Biochemist: The target is a DUF4440 domain-containing protein, possibly just one domain of it. What is the site like?

Structural biologist: It spans helices, strands and loops, mixing hydrophobic and polar side chains. The structures and binding outcomes here are all computed, not measured.

Biochemist: The target sequence is: MSQESPLFRKASAEVIDFHRFFEAWYDAATADDTDFSRCERAFGQAFHMIPPTGRIFGRAETIELIRANRASFHGDFTIEISDIRVSFETEDVIVLAYVEAQSRAGTYSRRQASALFTASSSAPNGVEWQHLHETWLQMPETRQVPKNQK

The starting design, a 72-residue minibinder, is: RSPEELKAVRELKRMFVALVMFRGMGDLELEQLEEVIERNYKYHTKNMSEESKRELYEFAERLLEKARREAQ

This is the structural model for those sequences.
């Protein structure tokens, strides 16, 4: 069964664990206790990603963006991952779809992600991210202040 | 300025650039970008020299001016 395969278990764990790394790395309270080297080990040499705005970011640019944002949030950055499922799997490659809900300094969004992984013994969970493509499920919106009903 | 302070100035500049990139990726709205930059400026410069505070303030304002133009 593909959802119970070794590759599926590794890739699912990597999706969860990498987003926990994001929360810890970006938060001023926990960044000093967070090992950045896992970020460098997570991405394959040909990695690139396409965020919902459609720009393409390569491996080096993605890693540097994450590195530079160390401790840039102060208790107001959270990510929830849900609905992980297999879109495609071979012995060597797995594509996962998942939903990513983010709250960043009062901006809330949800995106549908499609991510491709390959096995790699040197990677944190035994798989490397090779590609990430995201589309909006819910475009960013600012937290609303309740208004007087009168 | 001490080597430690100069390193902190460089790191904060890189953070500001990366935050602007987050907005370009759709991860922040312009209003939140301005708020996050301001909070990080205040937090990370409180023990810095006036020279470093001025340098970082001017750098942040140039970045925000560019982001505001792009939002129009």
């Amino acid at each position: 069964m593909s959802q119970e395969s070794p590759l599926f278990r590794k890739a699912s764990a990597e999706v969860i664990d990498f987003h926990r790394f994001f929360e810890a790395w970006y938060d001023a309270a926990t960044a000093d206790d967070t090992d950045f080297s896992r970020c460098e080990r997570a991405f394959g040499q040909a990695f690139h990603m396409i965020p919902p705005t459609g720009r393409i970011f390569g491996r080096a640019e993605t890693i540097e963006l994450i590195r530079a944002n160390r401790a840039s949030f102060h208790g107001d950055f959270t990510i929830e991952i849900s609905d992980i499922r297999v879109s495609f799997e071979t012995e060597d490659v797995i594509v996962l779809a998942y939903v990513e809900a983010q709250s960043r300094a009062g901006t809330y969004s949800r995106r549908q992600a499609s991510a491709l992984f390959t096995a790699s013994s040197s990677a944190p969970n035994g798989v490397e991210w090779q590609h990430l493509h995201e589309t909006w499920l819910q475009m960013p919106e600012t937290r609303q202040v309740p208004k007087n009903q009168k | 300025r001490s080597p430690e302070e100069l390193k902190a100035v460089r790191e904060l500049k890189r953070m500001f650039v990366a935050l602007v990139m987050f907005r370009g990726m759709g991860d922040l709205e312009l209003e939140q970008l301005e708020e996050v930059i301001e909070r990080n400026y205040k937090y990370h410069t409180k023990n810095m020299s006036e020279e470093s505070k001025r340098e970082l303030y001017e750098f942040a304002e140039r970045l925000l001016e560019k982001a505001r133009r792009e939002a129009q």

Each step mutates the working design, the best so far, and is compared with it. First come Met25Ile and Gln32Tyr. Met25, in helix 1, packs against target Pro51, Phe57 and Leu65; Gln32, in helix 2, touches target Ala105 and hydrogen-bonds to Thr107 and Thr142.

Structural biologist: The pair is predicted to diminish binding sharply, and no reliable complex emerges. Branched isoleucine may fit worse than flexible methionine, or tyrosine may be too bulky.

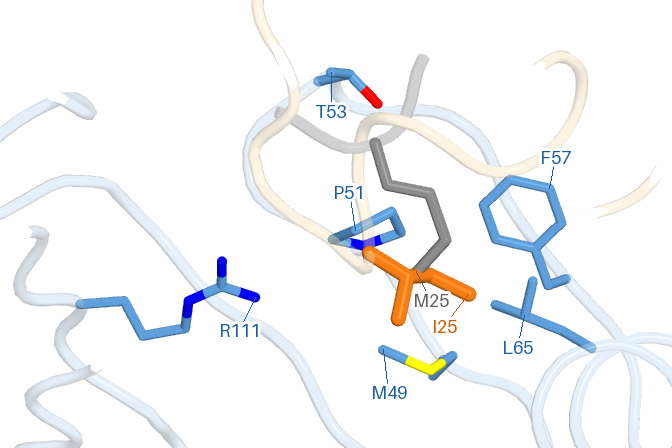
Met25Ile near target Pro51, Phe57 and Leu65, with the old side chain gray, the new one orange and target residues blue. These views use one predicted model apiece and draw its polar contacts as dashes; a bond that most other predictions lack is treated as absent in the text.

Biochemist: What about Gly24Tyr with Glu29Tyr? Gly24's backbone hydrogen-bonds to target Thr53, and Glu29, in the binder's loop, rests on target Pro140.

Structural biologist: That variant is less likely to bind, by the model. Tyr24 keeps the bond and reaches target Arg55, while Tyr29 packs and hydrogen-bonds at Pro140. But binder Leu19, Leu28 and Gln32 lose packing, so the rings may displace existing contacts.

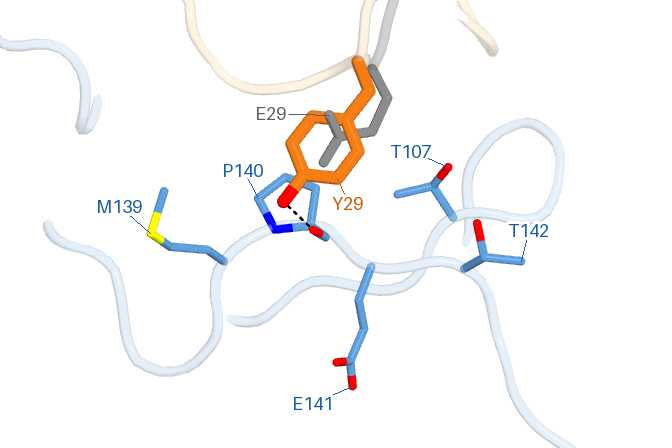
Glu29Tyr beside target Thr107, Pro140, Glu141 and Thr142.

Biochemist: Next are Met15Lys and Phe22Glu, in helix 1. Met15 lies against target Ser72, and Phe22 against target Tyr26, Leu65 and Asn69.

Structural biologist: These are predicted to boost binding, and both enter the working design. Lys15 hydrogen-bonds to target Ser72 and the backbone of Ala68 and Arg70. Glu22 hydrogen-bonds to target Tyr26 and Asn69 and forms a salt bridge with Arg104. A carboxylate plausibly suits those polar partners, though either mutation could explain the gain.

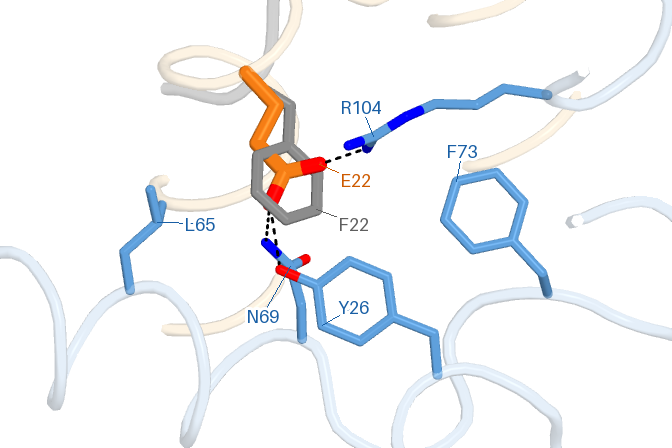
Phe22Glu among target Tyr26, Leu65, Asn69 and Arg104.

Biochemist: And Tyr43Ser with His44Ala? These helix 2 residues only graze target His74 and Ala71, respectively.

Structural biologist: The model calls them strongly deleterious. Neither replacement holds a contact, the binder shifts, and Met25 leaves target Leu65. The faint original contacts hardly explain this; perhaps the larger residues support the binder's fold.

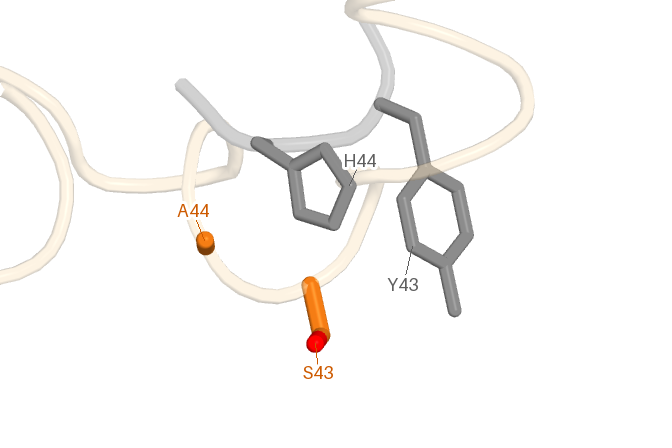
Tyr43Ser and His44Ala, with the old binder laid onto the new pose and no target residue close enough to draw.

Biochemist: Take Met25Asp and Gln32Leu. Met25 sits on target Pro51, Phe57 and Leu65, while Gln32 meets target Ala105 and hydrogen-bonds to Thr107.

Structural biologist: Binding becomes far less likely, by the model. Asp25 keeps only Phe57, and Leu32 only Ala105. A short, charged residue probably suits that hydrophobic patch poorly, and leucine's side chain cannot hydrogen-bond.

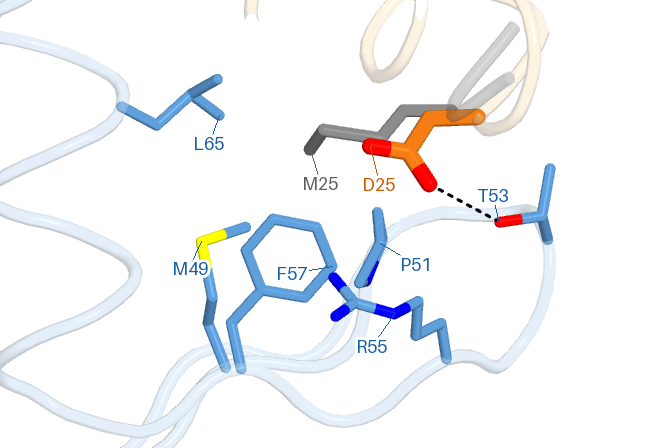
Met25Asp near target Pro51, Phe57 and Leu65.

Biochemist: Suppose Gln32Leu comes with Leu19Met instead? Leu19, in helix 1, brushes target Asn69, Ser72 and Phe73.

Structural biologist: Again the predicted effect is strongly deleterious. Met19 makes only faint contact, Leu32 touches target Thr107 without a hydrogen bond, and binder Leu28 loses target Arg104. The shared Gln32Leu is suspect, though never tested alone.

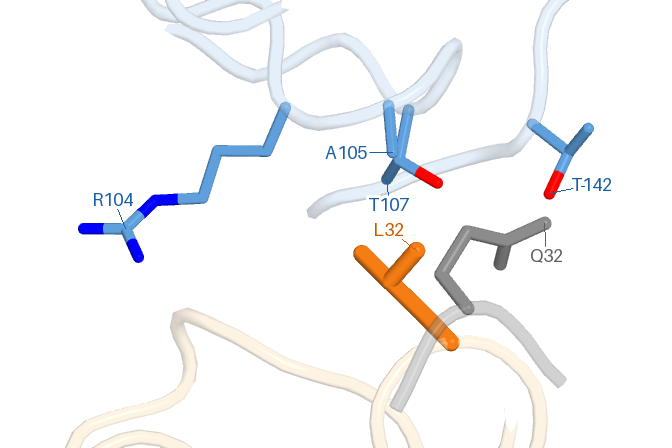
Gln32Leu beside target Arg104, Ala105, Thr107 and Thr142.

Biochemist: Now Glu29Ala and Arg39Ile. Glu29 currently packs on target Glu141 and bonds to its backbone; Arg39, in helix 2, forms a salt bridge with target Asp76.

Structural biologist: They are predicted to diminish binding greatly, leaving the binder's placement uncertain. Neither new side chain can make those polar interactions, which may be why.

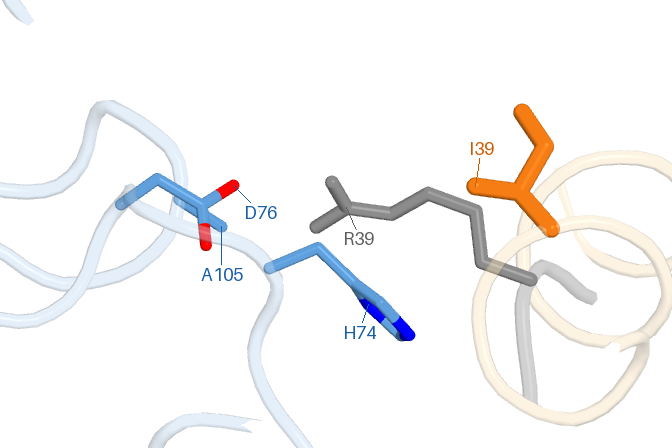
Arg39Ile laid onto the earlier design's pose, near target His74, Asp76 and Ala105.

Biochemist: How about Glu22Val with Glu29Phe? Glu22 engages target Tyr26, Leu65, Asn69 and Arg104, and Glu29 meets target Glu141.

Structural biologist: This design is much less likely to bind, by the model, which finds no convincing arrangement. Valine cannot sustain Glu22's polar network, although the phenylalanine may also be responsible.

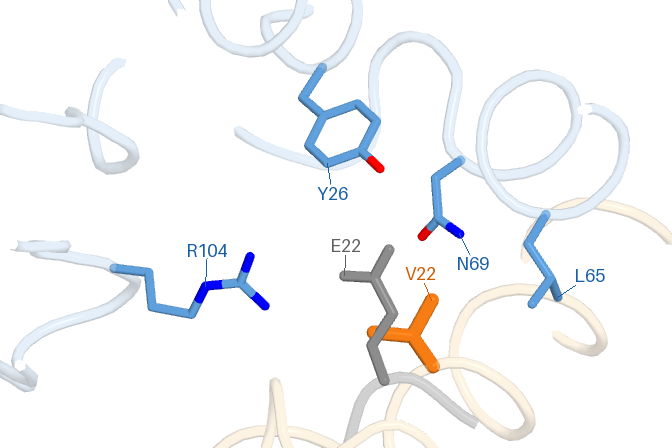
Glu22Val among target Tyr26, Leu65, Asn69 and Arg104.

Biochemist: Then Lys15Met and Glu29Leu. Lys15 hydrogen-bonds to target Ala68, Arg70 and Ser72, and Glu29 to target Glu141.

Structural biologist: A large boost in binding is predicted, and the working design takes both. Met15 and binder Leu19 again rest on target Ser72. Leu29 packs against target Thr107, Pro140, Glu141 and Thr142, and its backbone hydrogen-bonds to Thr107. Leucine may fill this spot without putting like charges together, though the credit cannot be divided. With Met15 restored, the earlier lysine is evidently dispensable.

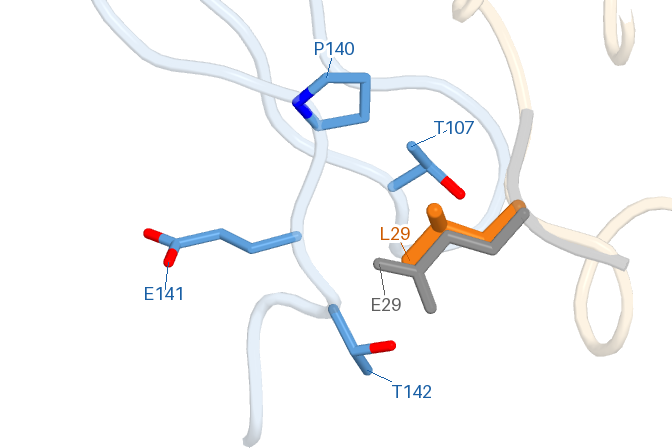
Glu29Leu against target Thr107, Pro140, Glu141 and Thr142.

Biochemist: What of Met15Ser and Gly26Ala? Met15 covers target Ser72, while Gly26, in the loop, skims target Thr53, Arg111, Trp136 and Pro140.

Structural biologist: The prediction is strongly deleterious, with no trustworthy binding mode. Serine may offer too little packing, or the loop may need glycine's backbone freedom.

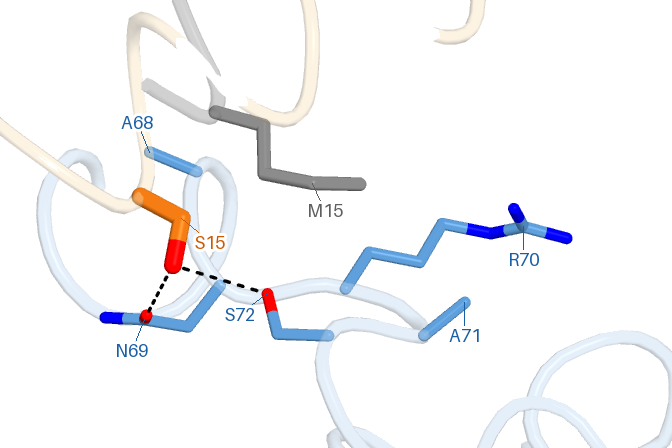
Met15Ser near target Ala68, Asn69, Arg70 and Ser72.

Biochemist: Consider Leu29Thr and Lys42Glu. Leu29 nestles between target Thr107 and Pro140 to Thr142; Lys42, in helix 2, has no lasting target contact.

Structural biologist: Together they are predicted to diminish binding. Neither new residue holds the target, although binder Tyr43 gains target Ala28. Threonine is probably too short to replace leucine's packing.

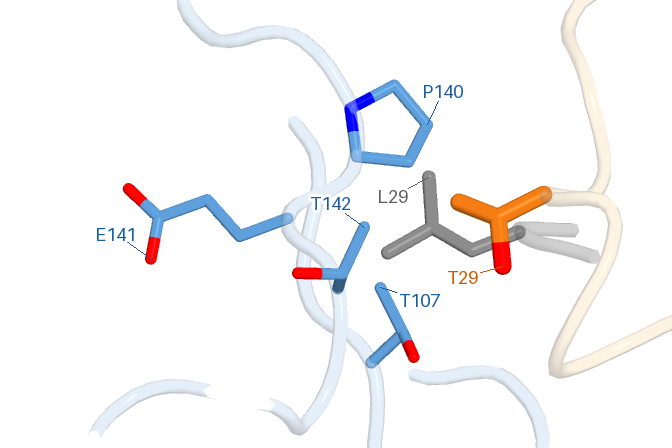
Leu29Thr near target Thr107, Pro140, Glu141 and Thr142.

Biochemist: And Glu22Ser with Gly24Tyr? Glu22 bonds to target Tyr26, Asn69 and Arg104, while Gly24 now just grazes target Thr53.

Structural biologist: By the model, that is far less likely to bind. Ser22 loses those bonds. Tyr24 bonds through its backbone to Thr53 and packs on target Arg55 and Phe57, but binder Met21 loses Phe57, and Leu19 and Leu28 lose target Phe73. Serine seems too short, and tyrosine may crowd its neighbors.

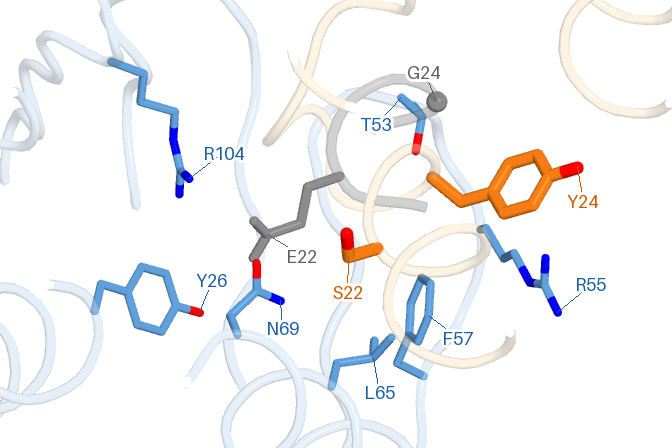
Glu22Ser and Gly24Tyr with target Tyr26, Arg55, Phe57, Asn69 and Arg104.

Biochemist: Next, Met15His and Arg39Glu, where Met15 touches target Ser72 and Arg39 pairs with target Asp76.

Structural biologist: Predicted binding diminishes steeply, and the complex is unresolved. Glutamate would likely repel Asp76, and histidine's rigid ring may fit poorly too.

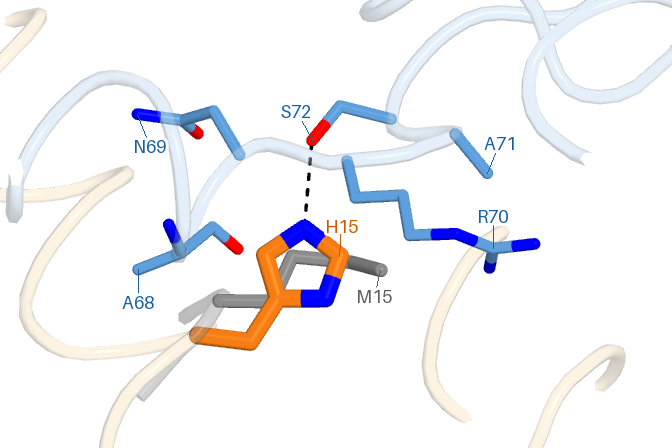
Met15His near target Ala68, Asn69, Arg70 and Ser72.

Biochemist: What if Met15Lys accompanies Leu29Thr? Met15 packs on target Ser72, and Leu29 on target Thr107 and Pro140 to Thr142.

Structural biologist: The combination is predicted to be highly deleterious, without a dependable placement. Leu29Thr cost less alongside Lys42Glu, hinting that methionine serves position 15 better than lysine, despite lysine's earlier hydrogen bonds.

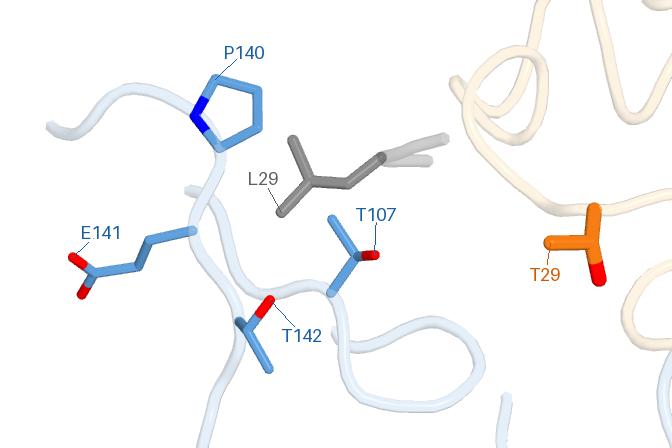
Leu29Thr laid onto the earlier design's pose, near target Thr107, Pro140, Glu141 and Thr142.

Biochemist: Now Leu19Asp and Val36Phe. Leu19 contacts target Ser72 and Phe73, and Val36, in helix 2, also meets Phe73.

Structural biologist: The model makes binding much less likely and cannot settle on a complex. Aspartate would put charge against that aromatic ring, while phenylalanine may overfill valine's space.

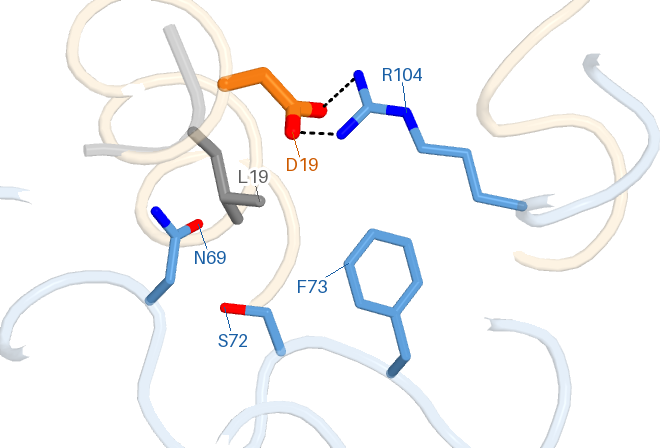
Leu19Asp near target Asn69, Ser72, Phe73 and Arg104.

Biochemist: How do Asp27Asn and Leu29Asp fare in the loop? Asp27 forms salt bridges with target Arg104 and Arg111, and Leu29 lies along target Thr107 and Pro140 to Thr142.

Structural biologist: They are predicted to be deleterious. Asn27 still packs on Arg104 and hydrogen-bonds to Arg111, but without salt bridges. Asp29 only brushes Thr142, and binder Gln32 loses target Ala105. Lost charge pairing and lost packing could both contribute.

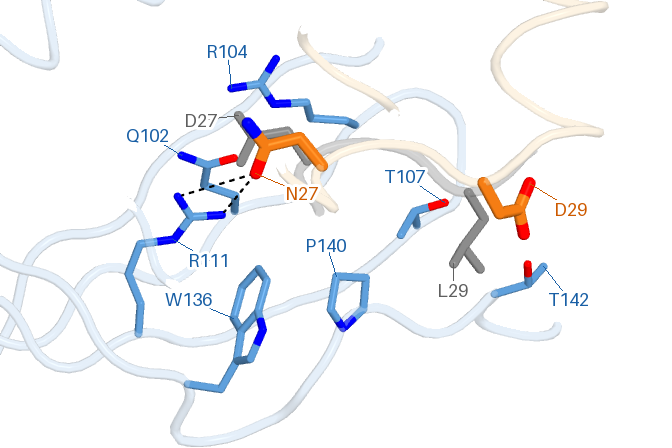
Asp27Asn and Leu29Asp with target Arg104, Thr107, Arg111, Pro140 and Thr142.

Biochemist: And Arg14Lys with Val36Gln? Arg14, in helix 1, lightly touches target Glu64 and Ala68; Val36 sits on target Phe73.

Structural biologist: These are predicted to diminish binding severely, and no credible complex appears. Lysine keeps the charge, so polar glutamine against Phe73 is the likelier cause, though that remains an inference.

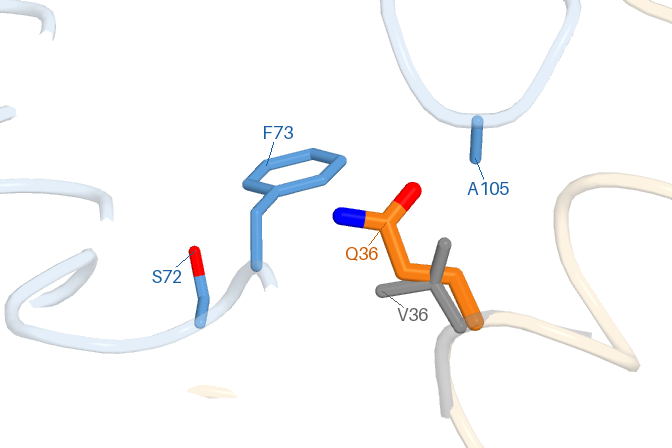
Val36Gln laid onto the earlier design's pose, near target Ser72, Phe73 and Ala105.

Biochemist: Which design is best overall?

Structural biologist: The one carrying Phe22Glu and Glu29Leu, with Met15 restored. Its modelled interface is confident, and it is predicted to be far more likely to bind than the start. Its sequence is: RSPEELKAVRELKRMFVALVMERGMGDLLLEQLEEVIERNYKYHTKNMSEESKRELYEFAERLLEKARREAQ

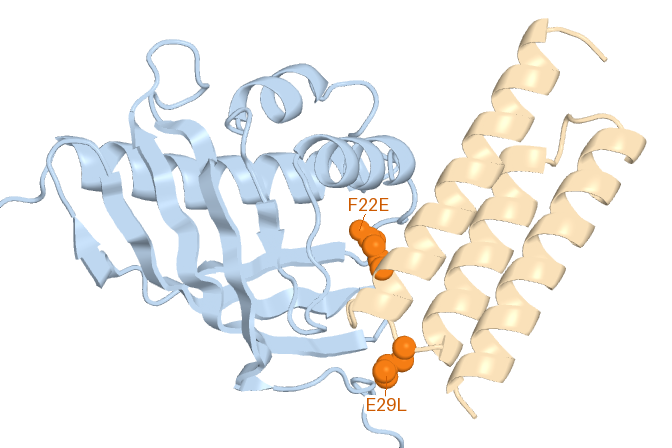
The whole final complex, with the target pale blue, the binder pale orange and side chains that differ from the start as orange spheres.

Biochemist: So what does this target want from a binder?

Structural biologist: The predictions favor acidic side chains at binder positions 22 and 27: glutamate facing target Tyr26, Asn69 and Arg104, and aspartate facing Arg104 and Arg111. They favor leucine at 29, against target Thr107 and Pro140 to Thr142.

Hydrophobic packing also comes from binder Met21 and Met25 on target Phe57 and Leu65, binder Leu19, Leu28 and Val36 around target Phe73, and binder Met15 on target Ser72. Helix 2 adds polar links: Gln32 to target Thr107, Arg39 to target Asp76, and Asn40 to the backbone of target Ser72.

Since mutations came in pairs, the cautions are tentative. Avoid charged or polar residues at 19, 25 and 36, short polar ones at 29, aromatics at 24 and 29, enlarging Gly26, trimming Tyr43 and His44, and removing the polar groups at 22, 32 and 39.